# Side-chain substitutions in a nanobody against a VbhA domain protein

A glutamine near the end of a helix marks the site considered here, its amide able both to donate and to accept hydrogen bonds. It belongs to the target, an antitoxin VbhA domain-containing protein from Hymenobacter. All structures and binding effects described here are computed rather than measured.

Target sequence: MHSGTFNPKFAANEQTPEQRQHIVEQALAISRSQDREPSAEAHAQYARYVQGELTMEEVVAEIMQGKILRAASGFAQTGR

Starting nanobody sequence: EVQLVESGGGLVQAGGSLRLSCVASGIIVRTSPMAWYRQPPGNERDWVATIYKTTILYADSVKGRFTVSRDNAKNTLYLQMNSLEPEDTATYYCWDSKNNIWGQGTLVTVSS

The predicted pose of the binder on its target:
Amino acid sequence: MHSGTFNPKFAANEQTPEQRQHIVEQALAISRSQDREPSAEAHAQYARYVQGELTMEEVVAEIMQGKILRAASGFAQTGR
Amino acid sequence: EVQLVESGGGLVQAGGSLRLSCVASGIIVRTSPMAWYRQPPGNERDWVATIYKTTILYADSVKGRFTVSRDNAKNTLYLQMNSLEPEDTATYYCWDSKNNIWGQGTLVTVSS
Repeated sequence: MHSGTFNPKFAANEQTPEQRQHIVEQALAISRSQDREPSAEAHAQYARYVQGELTMEEVVAEIMQGKILRAASGFAQTGR
Repeated sequence: EVQLVESGGGLVQAGGSLRLSCVASGIIVRTSPMAWYRQPPGNERDWVATIYKTTILYADSVKGRFTVSRDNAKNTLYLQMNSLEPEDTATYYCWDSKNNIWGQGTLVTVSS
């Protein structure tokens, strides 16, 4: 029996923006404890994940695609 | 042409407050994940906060002290900085993820 709307693209603990933001905040804390600062693009994609526009798998794909495009460009300036 | 122009930087005493503005043109700020970064003198650029629609993410070092907001009518992003510390001294930049454009920066100096 279904009760309410469930999005099968997200796990049970990822169904609301609050749940997704908590996951992102924990992931960021872990990354910083390992001296791994996510890129500017990664933080942007995390915000899209919280909004429910991307799954975490799609976030990873977007981050990897962005790194490839910037590496190939040679003309784009990136923040450091 | 997309441009971001930061303003509001200056000299402030420790414990003080300052509000930075980032005025955007050529882009509608609410439609793009946008961020504040800062670069302390002689150091790498550090993430401060990201805003997209109703989502705001903060670096742990500024959480509780800094607040990001947006005025859609003015197409402007704000960074309210409270309880400033000397370690907050940096050039502050806004960034538009959609076009990968940075502003020119505004210098904040926090004196003890």

Numbering runs sequentially along each chain and follows no antibody convention. The glutamine, target Gln51, meets the binder's second complementarity-determining region (CDR2). Nearby, the target presents the small side chains of Ala40, Ala44 and Ala47 and the charges of Arg48 and Glu53, while another helical stretch supplies Gln21, Val24 and Leu28. Each trial modifies the best design so far, called the reference, and is compared with it.

## Trial 1: S97Y

In the binder's CDR3, Ser97 only grazes target Ala44. Its substitution by tyrosine is strongly disfavored by the calculation. Tyr97 packs against target Glu41 and Ala44 and hydrogen bonds to Gln45, and binder Thr50 gains contact with target His43. However, binder Pro33 loses its packing against target Ala44 and Arg48, suggesting that the ring fits at the expense of an existing contact.

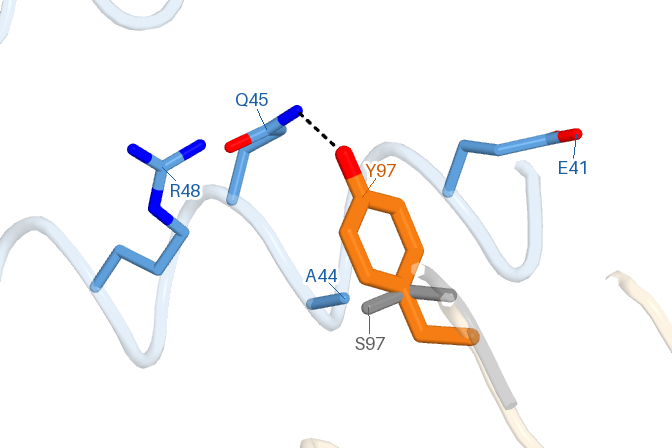
S97Y near target Glu41, Ala44, Gln45 and Arg48, with the old side chain gray, the new one orange and target residues blue. In every panel, a dashed line is a polar contact in that particular model; some don't hold up in repeat predictions, and the text doesn't count them.

## Trial 2: L57Q

Leu57 of CDR2 rests against target Gln21, Val24, Tyr46 and Ala47. The calculation heavily disfavors glutamine here and yields no reliable binding geometry. A polar amide is probably costly to bury in this largely nonpolar patch.

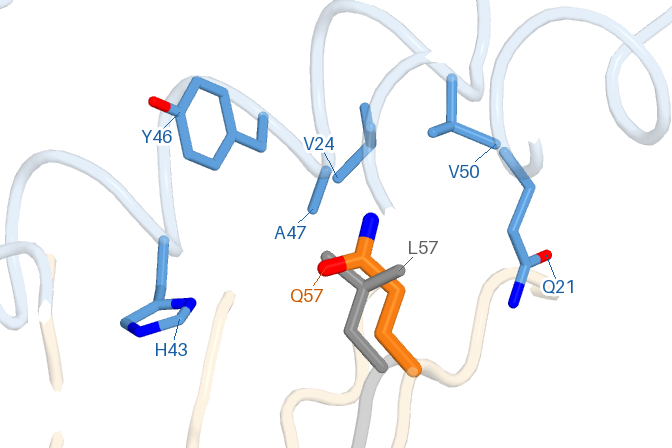
L57Q among target Gln21, Val24, Tyr46 and Ala47.

## Trial 3: S97P

Proline replaces binder Ser97, which lies at the edge of target Ala44. The variant is strongly disfavored, and its placement on the target is uncertain. Proline restricts the backbone and lacks an amide hydrogen, so it may distort CDR3.

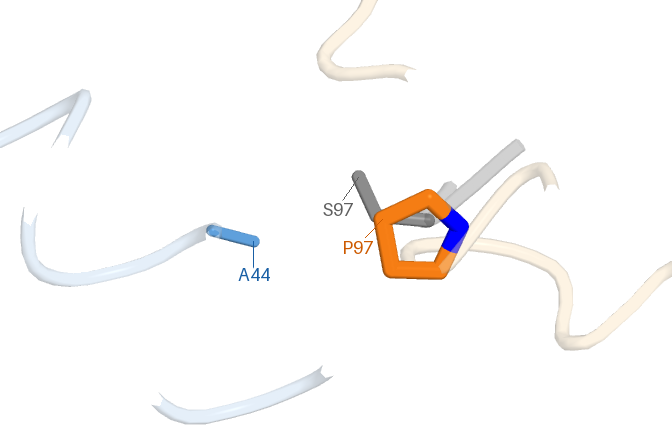
S97P beside target Ala44.

## Trial 4: T50S

Binder Thr50 makes only glancing contact with target His43 and Ala47, and serine keeps its hydroxyl while dropping its methyl group. The calculation disfavors this by a wide margin, giving no dependable complex. Such light contacts do not explain the size of the effect.

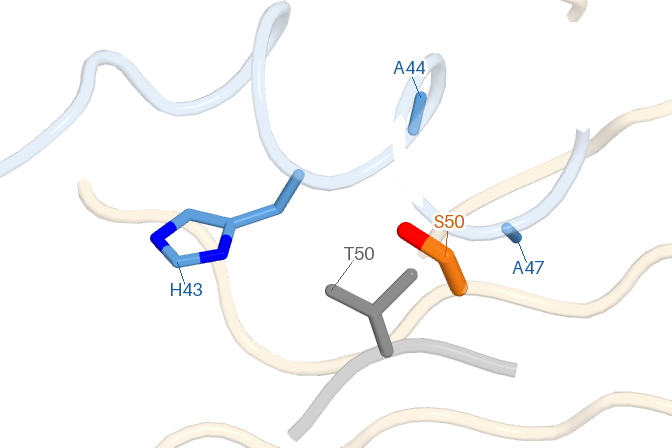
T50S near target His43, Ala44 and Ala47.

## Trial 5: I56G

Binder Ile56 hydrogen bonds to target Gln21 through its backbone. Removing the side chain is disfavored. Gly56 retains the bond, so the cost may come from a more flexible CDR2 or from lost packing within the nanobody.

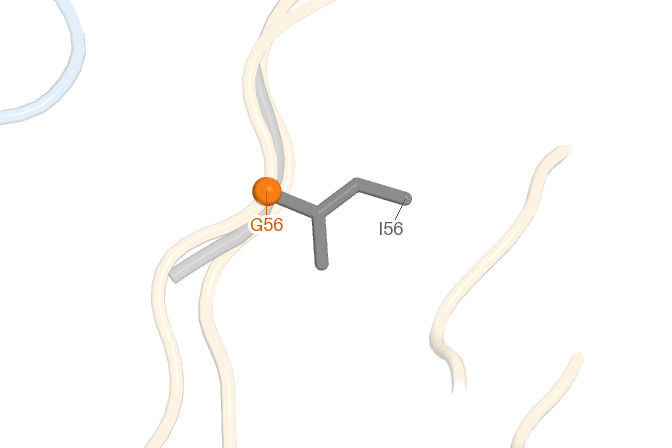
I56G, with no target residue close enough to be drawn.

## Trial 6: T54I

Thr54 of CDR2 forms a hydrogen bond with target Gln51. Isoleucine in its place is sharply disfavored, and no convincing binding mode emerges. Both side chains are beta-branched, which points to the missing hydroxyl or the added bulk as the likely cause.

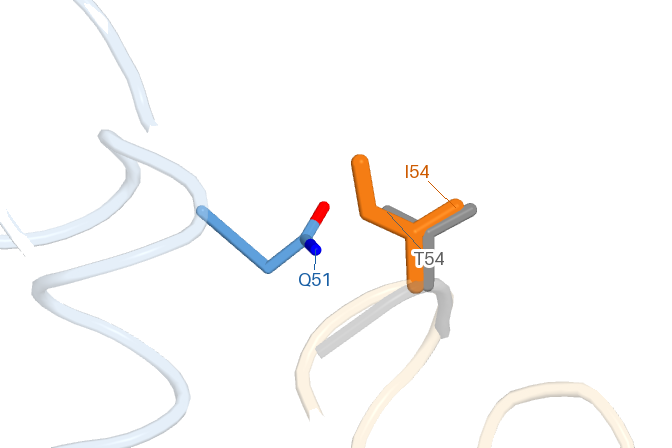
T54I overlaid on the reference pose, beside target Gln51.

## Trial 7: K53I

Binder Lys53 lies against target Gln51 and forms a salt bridge with target Glu53. The calculation disfavors the change to isoleucine. Ile53 preserves the packing but cannot pair with the carboxylate, so the lost salt bridge plausibly accounts for the weaker predicted binding.

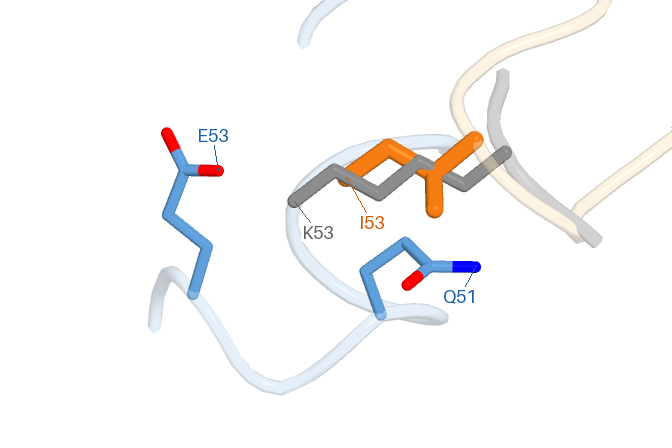
K53I with target Gln51 and Glu53.

## Trial 8: Y52V

Binder Tyr52 spreads across target Ala47, Arg48, Gln51 and Glu53, and hydrogen bonds to that glutamate. Valine at this position is strongly disfavored, leaving the complex poorly defined. A short, nonpolar side chain presumably supplies neither the ring's broad surface nor the hydroxyl's reach.

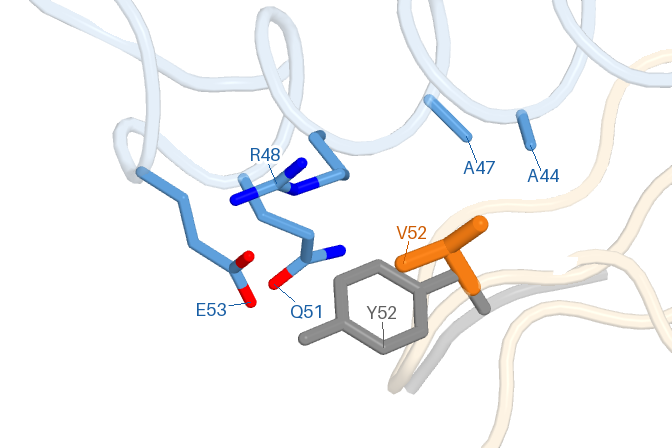
Y52V facing target Ala47, Arg48, Gln51 and Glu53.

## Trial 9: K53R/T55V

Arginine replaces binder Lys53, the salt-bridge partner of target Glu53. Valine replaces binder Thr55, which contacts target Ala47, Val50 and Gln51 and hydrogen bonds to the glutamine. The calculation heavily disfavors the pair and cannot place it reliably. Valine lacks threonine's hydroxyl and arginine presents its charge in a different shape, so either could be responsible.

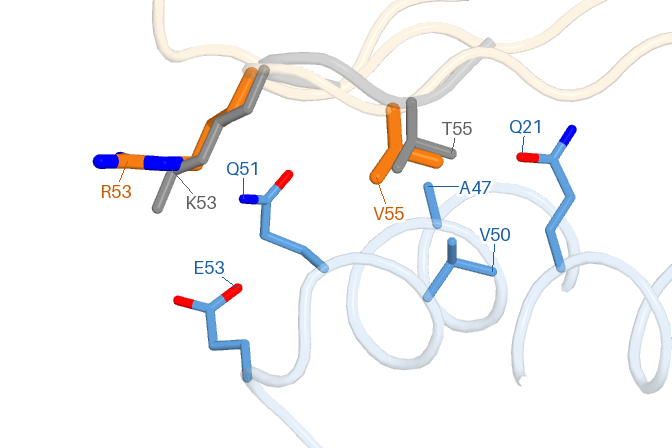
K53R/T55V near target Ala47, Val50, Gln51 and Glu53.

## Trial 10: T50Y/Y52M

This pair adds a ring at binder Thr50, which skims target His43 and Ala47, and removes the ring of binder Tyr52 from target Ala47, Arg48, Gln51 and Glu53. It is disfavored by a large margin, with no trustworthy geometry. Crowding at position 50 and lost aromatic packing at position 52 are both possible reasons.

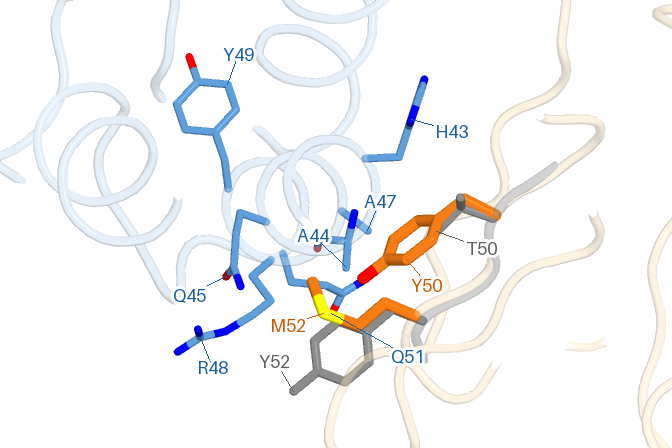
T50Y/Y52M overlaid on the reference pose, near target His43, Ala47, Arg48 and Gln51.

## Trial 11: L57I

Binder Leu57, seated against target Gln21, Val24, Tyr46 and Ala47, becomes its isomer isoleucine. The substitution is favored by the calculation and enters the reference. Ile57 makes only light contact with target Gln21, Val24, Leu28, Ala47 and Val50, so tighter packing does not explain the gain. Unlike glutamine it keeps the position nonpolar, and its beta branch may steady the local backbone.

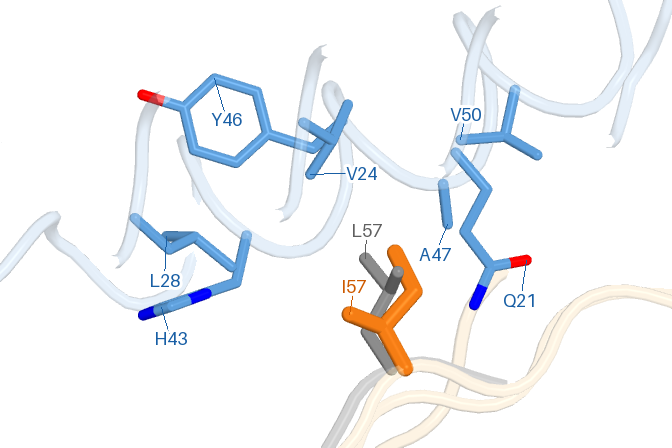
L57I among target Gln21, Val24, Leu28, Tyr46, Ala47 and Val50.

## Trial 12: T50L/T54I

Larger aliphatic residues replace binder Thr50, which brushes target His43 and Ala47, and binder Thr54, which hydrogen bonds to target Gln51. The calculation strongly disfavors the combination and finds no clear binding mode. T54I fares similarly alone in trial 6 and may be sufficient cause, leaving the effect of leucine unknown.

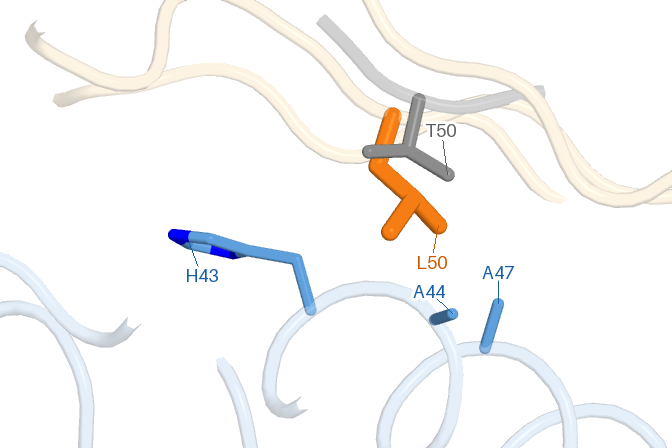
T50L beside target His43, Ala44 and Ala47.

## Trial 13: P33N

Pro33 of CDR1 sits against target Ala44 and Arg48. Asparagine here is favored and is carried forward with L57I. Asn33 gives up the Arg48 contact, but still packs against target Ala44 and adds a hydrogen bond to its backbone. That bond is a likely source of the gain, since alanine's small side chain leaves the main chain relatively accessible.

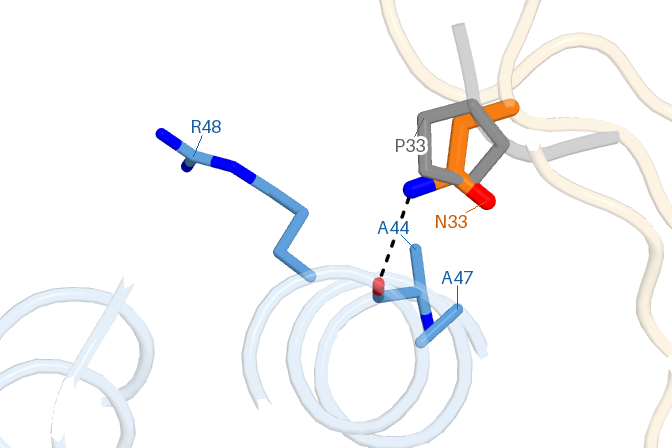
P33N with target Ala44, Ala47 and Arg48.

## Trial 14: S97Y

In the present reference, binder Ser97 lightly touches target Glu41 and Ala44. The calculation is about neutral toward tyrosine, so the reference keeps serine. Tyr97 packs against target Ala44 and hydrogen bonds to Gln45 without evident net benefit. The large penalty of trial 1 is gone, perhaps because the binder no longer has Pro33 packing to lose, although position 57 also differs.

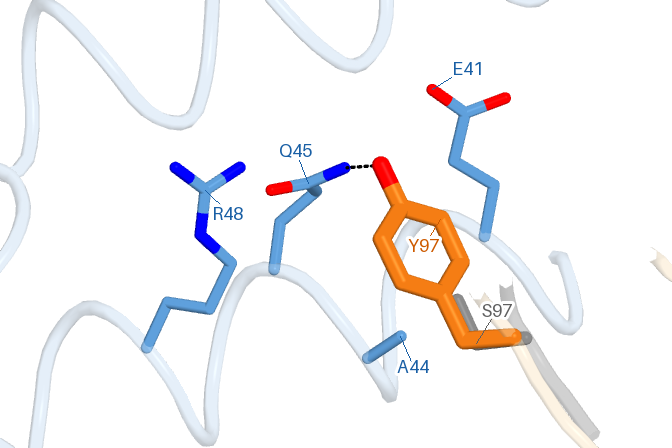
S97Y near target Glu41, Ala44, Gln45 and Arg48.

## Trial 15: W95L/S97Y

Within CDR3, leucine replaces Trp95, which covers target Ala40 and Ala44, and tyrosine replaces Ser97, which grazes target Glu41 and Ala44. Together they are favored by the calculation, and both join the reference.

Leu95 scarcely reaches target Ala40, while Tyr97 now lies against target Ala40, His43 and Ala44. Binder Thr55 loses its packing against target Ala47. Comparison with trial 14 suggests that shrinking residue 95 frees the alanine surface for the tyrosine ring. W95L is not tested alone, so its value without Tyr97 is unknown.

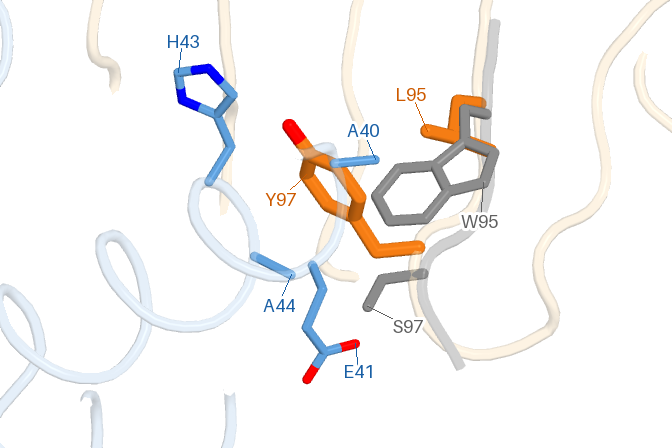
W95L/S97Y facing target Ala40, Glu41, His43 and Ala44.

## Trial 16: Y52N

Binder Tyr52 still contacts target Ala47, Arg48, Gln51 and Glu53, with a hydrogen bond to Glu53 and now a backbone hydrogen bond to Gln51. Asparagine is heavily disfavored and leaves the binder's position uncertain. Although polar, it is probably too short to span the same surface.

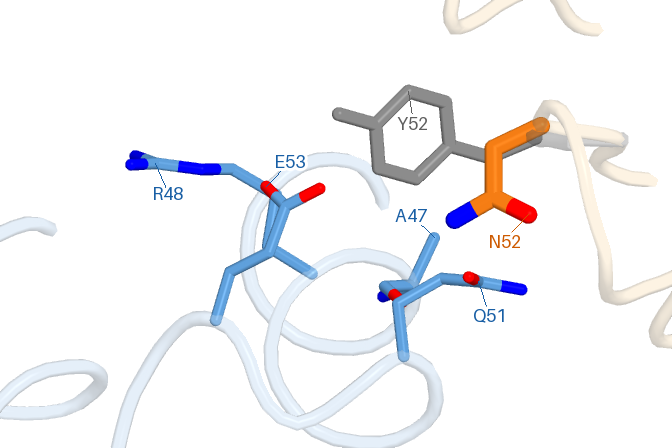
Y52N overlaid on the reference pose, with target Ala47, Arg48, Gln51 and Glu53.

## Trial 17: Y52I

Isoleucine replaces binder Tyr52 at the same patch of target Ala47, Arg48, Gln51 and Glu53. The calculation sharply disfavors it and gives no dependable complex. Taken with valine and asparagine, this suggests that neither hydrophobicity nor polarity in a smaller residue can stand in for tyrosine.

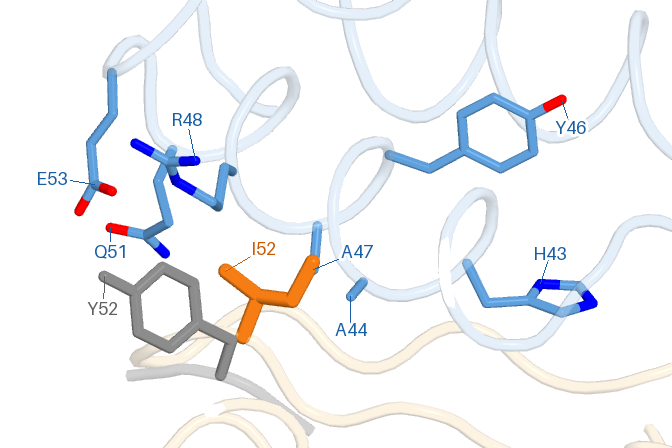
Y52I overlaid on the reference pose, near target Ala47, Arg48, Gln51 and Glu53.

## Trial 18: Y52S/Y97W

Serine replaces binder Tyr52, which spans target Ala47, Arg48, Gln51 and Glu53, and tryptophan replaces binder Tyr97, which rests on target Ala40, His43 and Ala44. This variant is strongly disfavored and cannot be placed with confidence. Loss of Tyr52 could be enough to explain the result, which therefore says little about tryptophan.

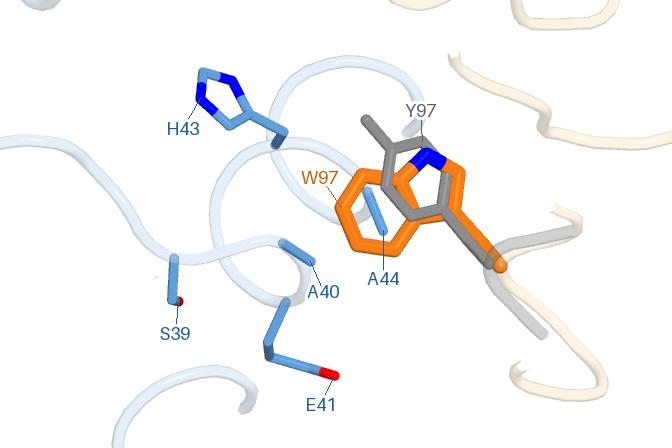
Y97W overlaid on the reference pose, beside target Ala40, Glu41, His43 and Ala44.

## Trial 19: N33K/I57M

Lysine replaces binder Asn33, which bonds to the backbone of target Ala44. Methionine replaces binder Ile57, which loosely contacts target Gln21, Val24, Glu25, Leu28, Ala47 and Val50. The calculation disfavors the pair by a wide margin, with no reliable geometry. Lysine may lose the hydrogen bond and bring positive charge near target Arg48, while methionine adds flexibility, but their effects cannot be separated.

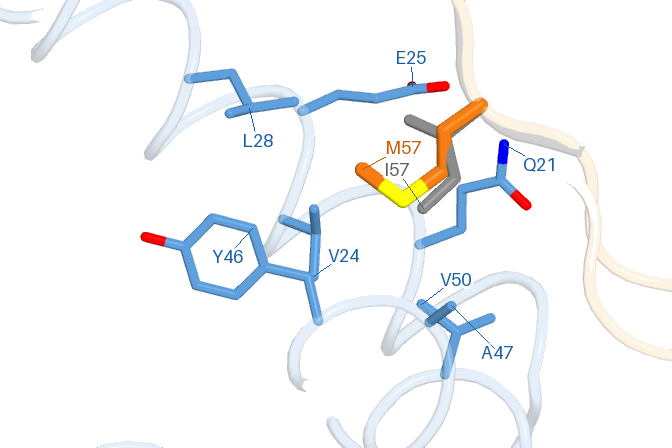
I57M overlaid on the reference pose, among target Gln21, Val24, Leu28, Ala47 and Val50.

## The final design and what the target wants

The best design overall carries P33N/L57I/W95L/S97Y. The calculation strongly favors it over the starting nanobody and predicts its interface with confidence.

Final sequence: EVQLVESGGGLVQAGGSLRLSCVASGIIVRTSNMAWYRQPPGNERDWVATIYKTTIIYADSVKGRFTVSRDNAKNTLYLQMNSLEPEDTATYYCLDYKNNIWGQGTLVTVSS

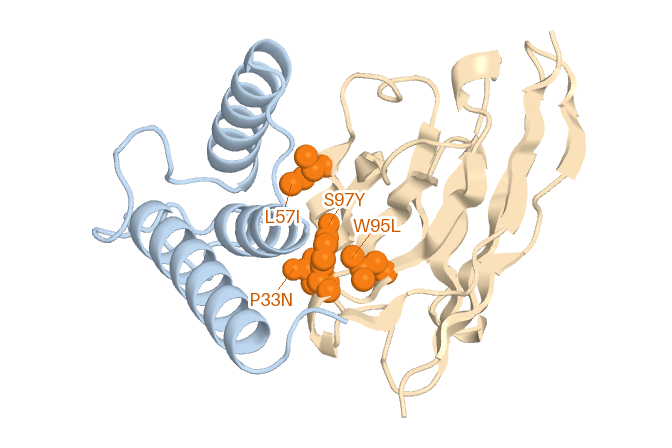
The whole final complex, with the target pale blue, the binder pale orange and side chains that differ from the start as orange spheres.

The predictions favor a CDR2 that meets target Gln51 and Glu53 with tyrosine at binder position 52, lysine at 53 and hydrogen-bonding threonines at 54 and 55, although Thr55 is varied only in a pair. They also favor keeping binder Thr50 and Ile56, whose side chains may support the loop's shape. Binder position 57 is best nonpolar, with isoleucine preferred to leucine.

Over target Ala40, His43 and Ala44, the favored arrangement is a binder asparagine at 33 reaching the helix backbone and a tyrosine at 97 accompanied by leucine at 95. Framework residues, untested by substitution, complete the modelled interface: Tyr37 meets target Ala40, Trp47 meets target Leu28 and His43, and Lys63 forms a salt bridge with target Glu25.

In the binder, the predictions weigh against shrinking Tyr52, removing the charge at 53, putting isoleucine at 54 or a polar amide at 57, and introducing glycine at 56 or proline at 97. They favor the ring at 97 only in a suitable setting, since the same tyrosine appears in disfavored, neutral and favored variants as the residues around it change.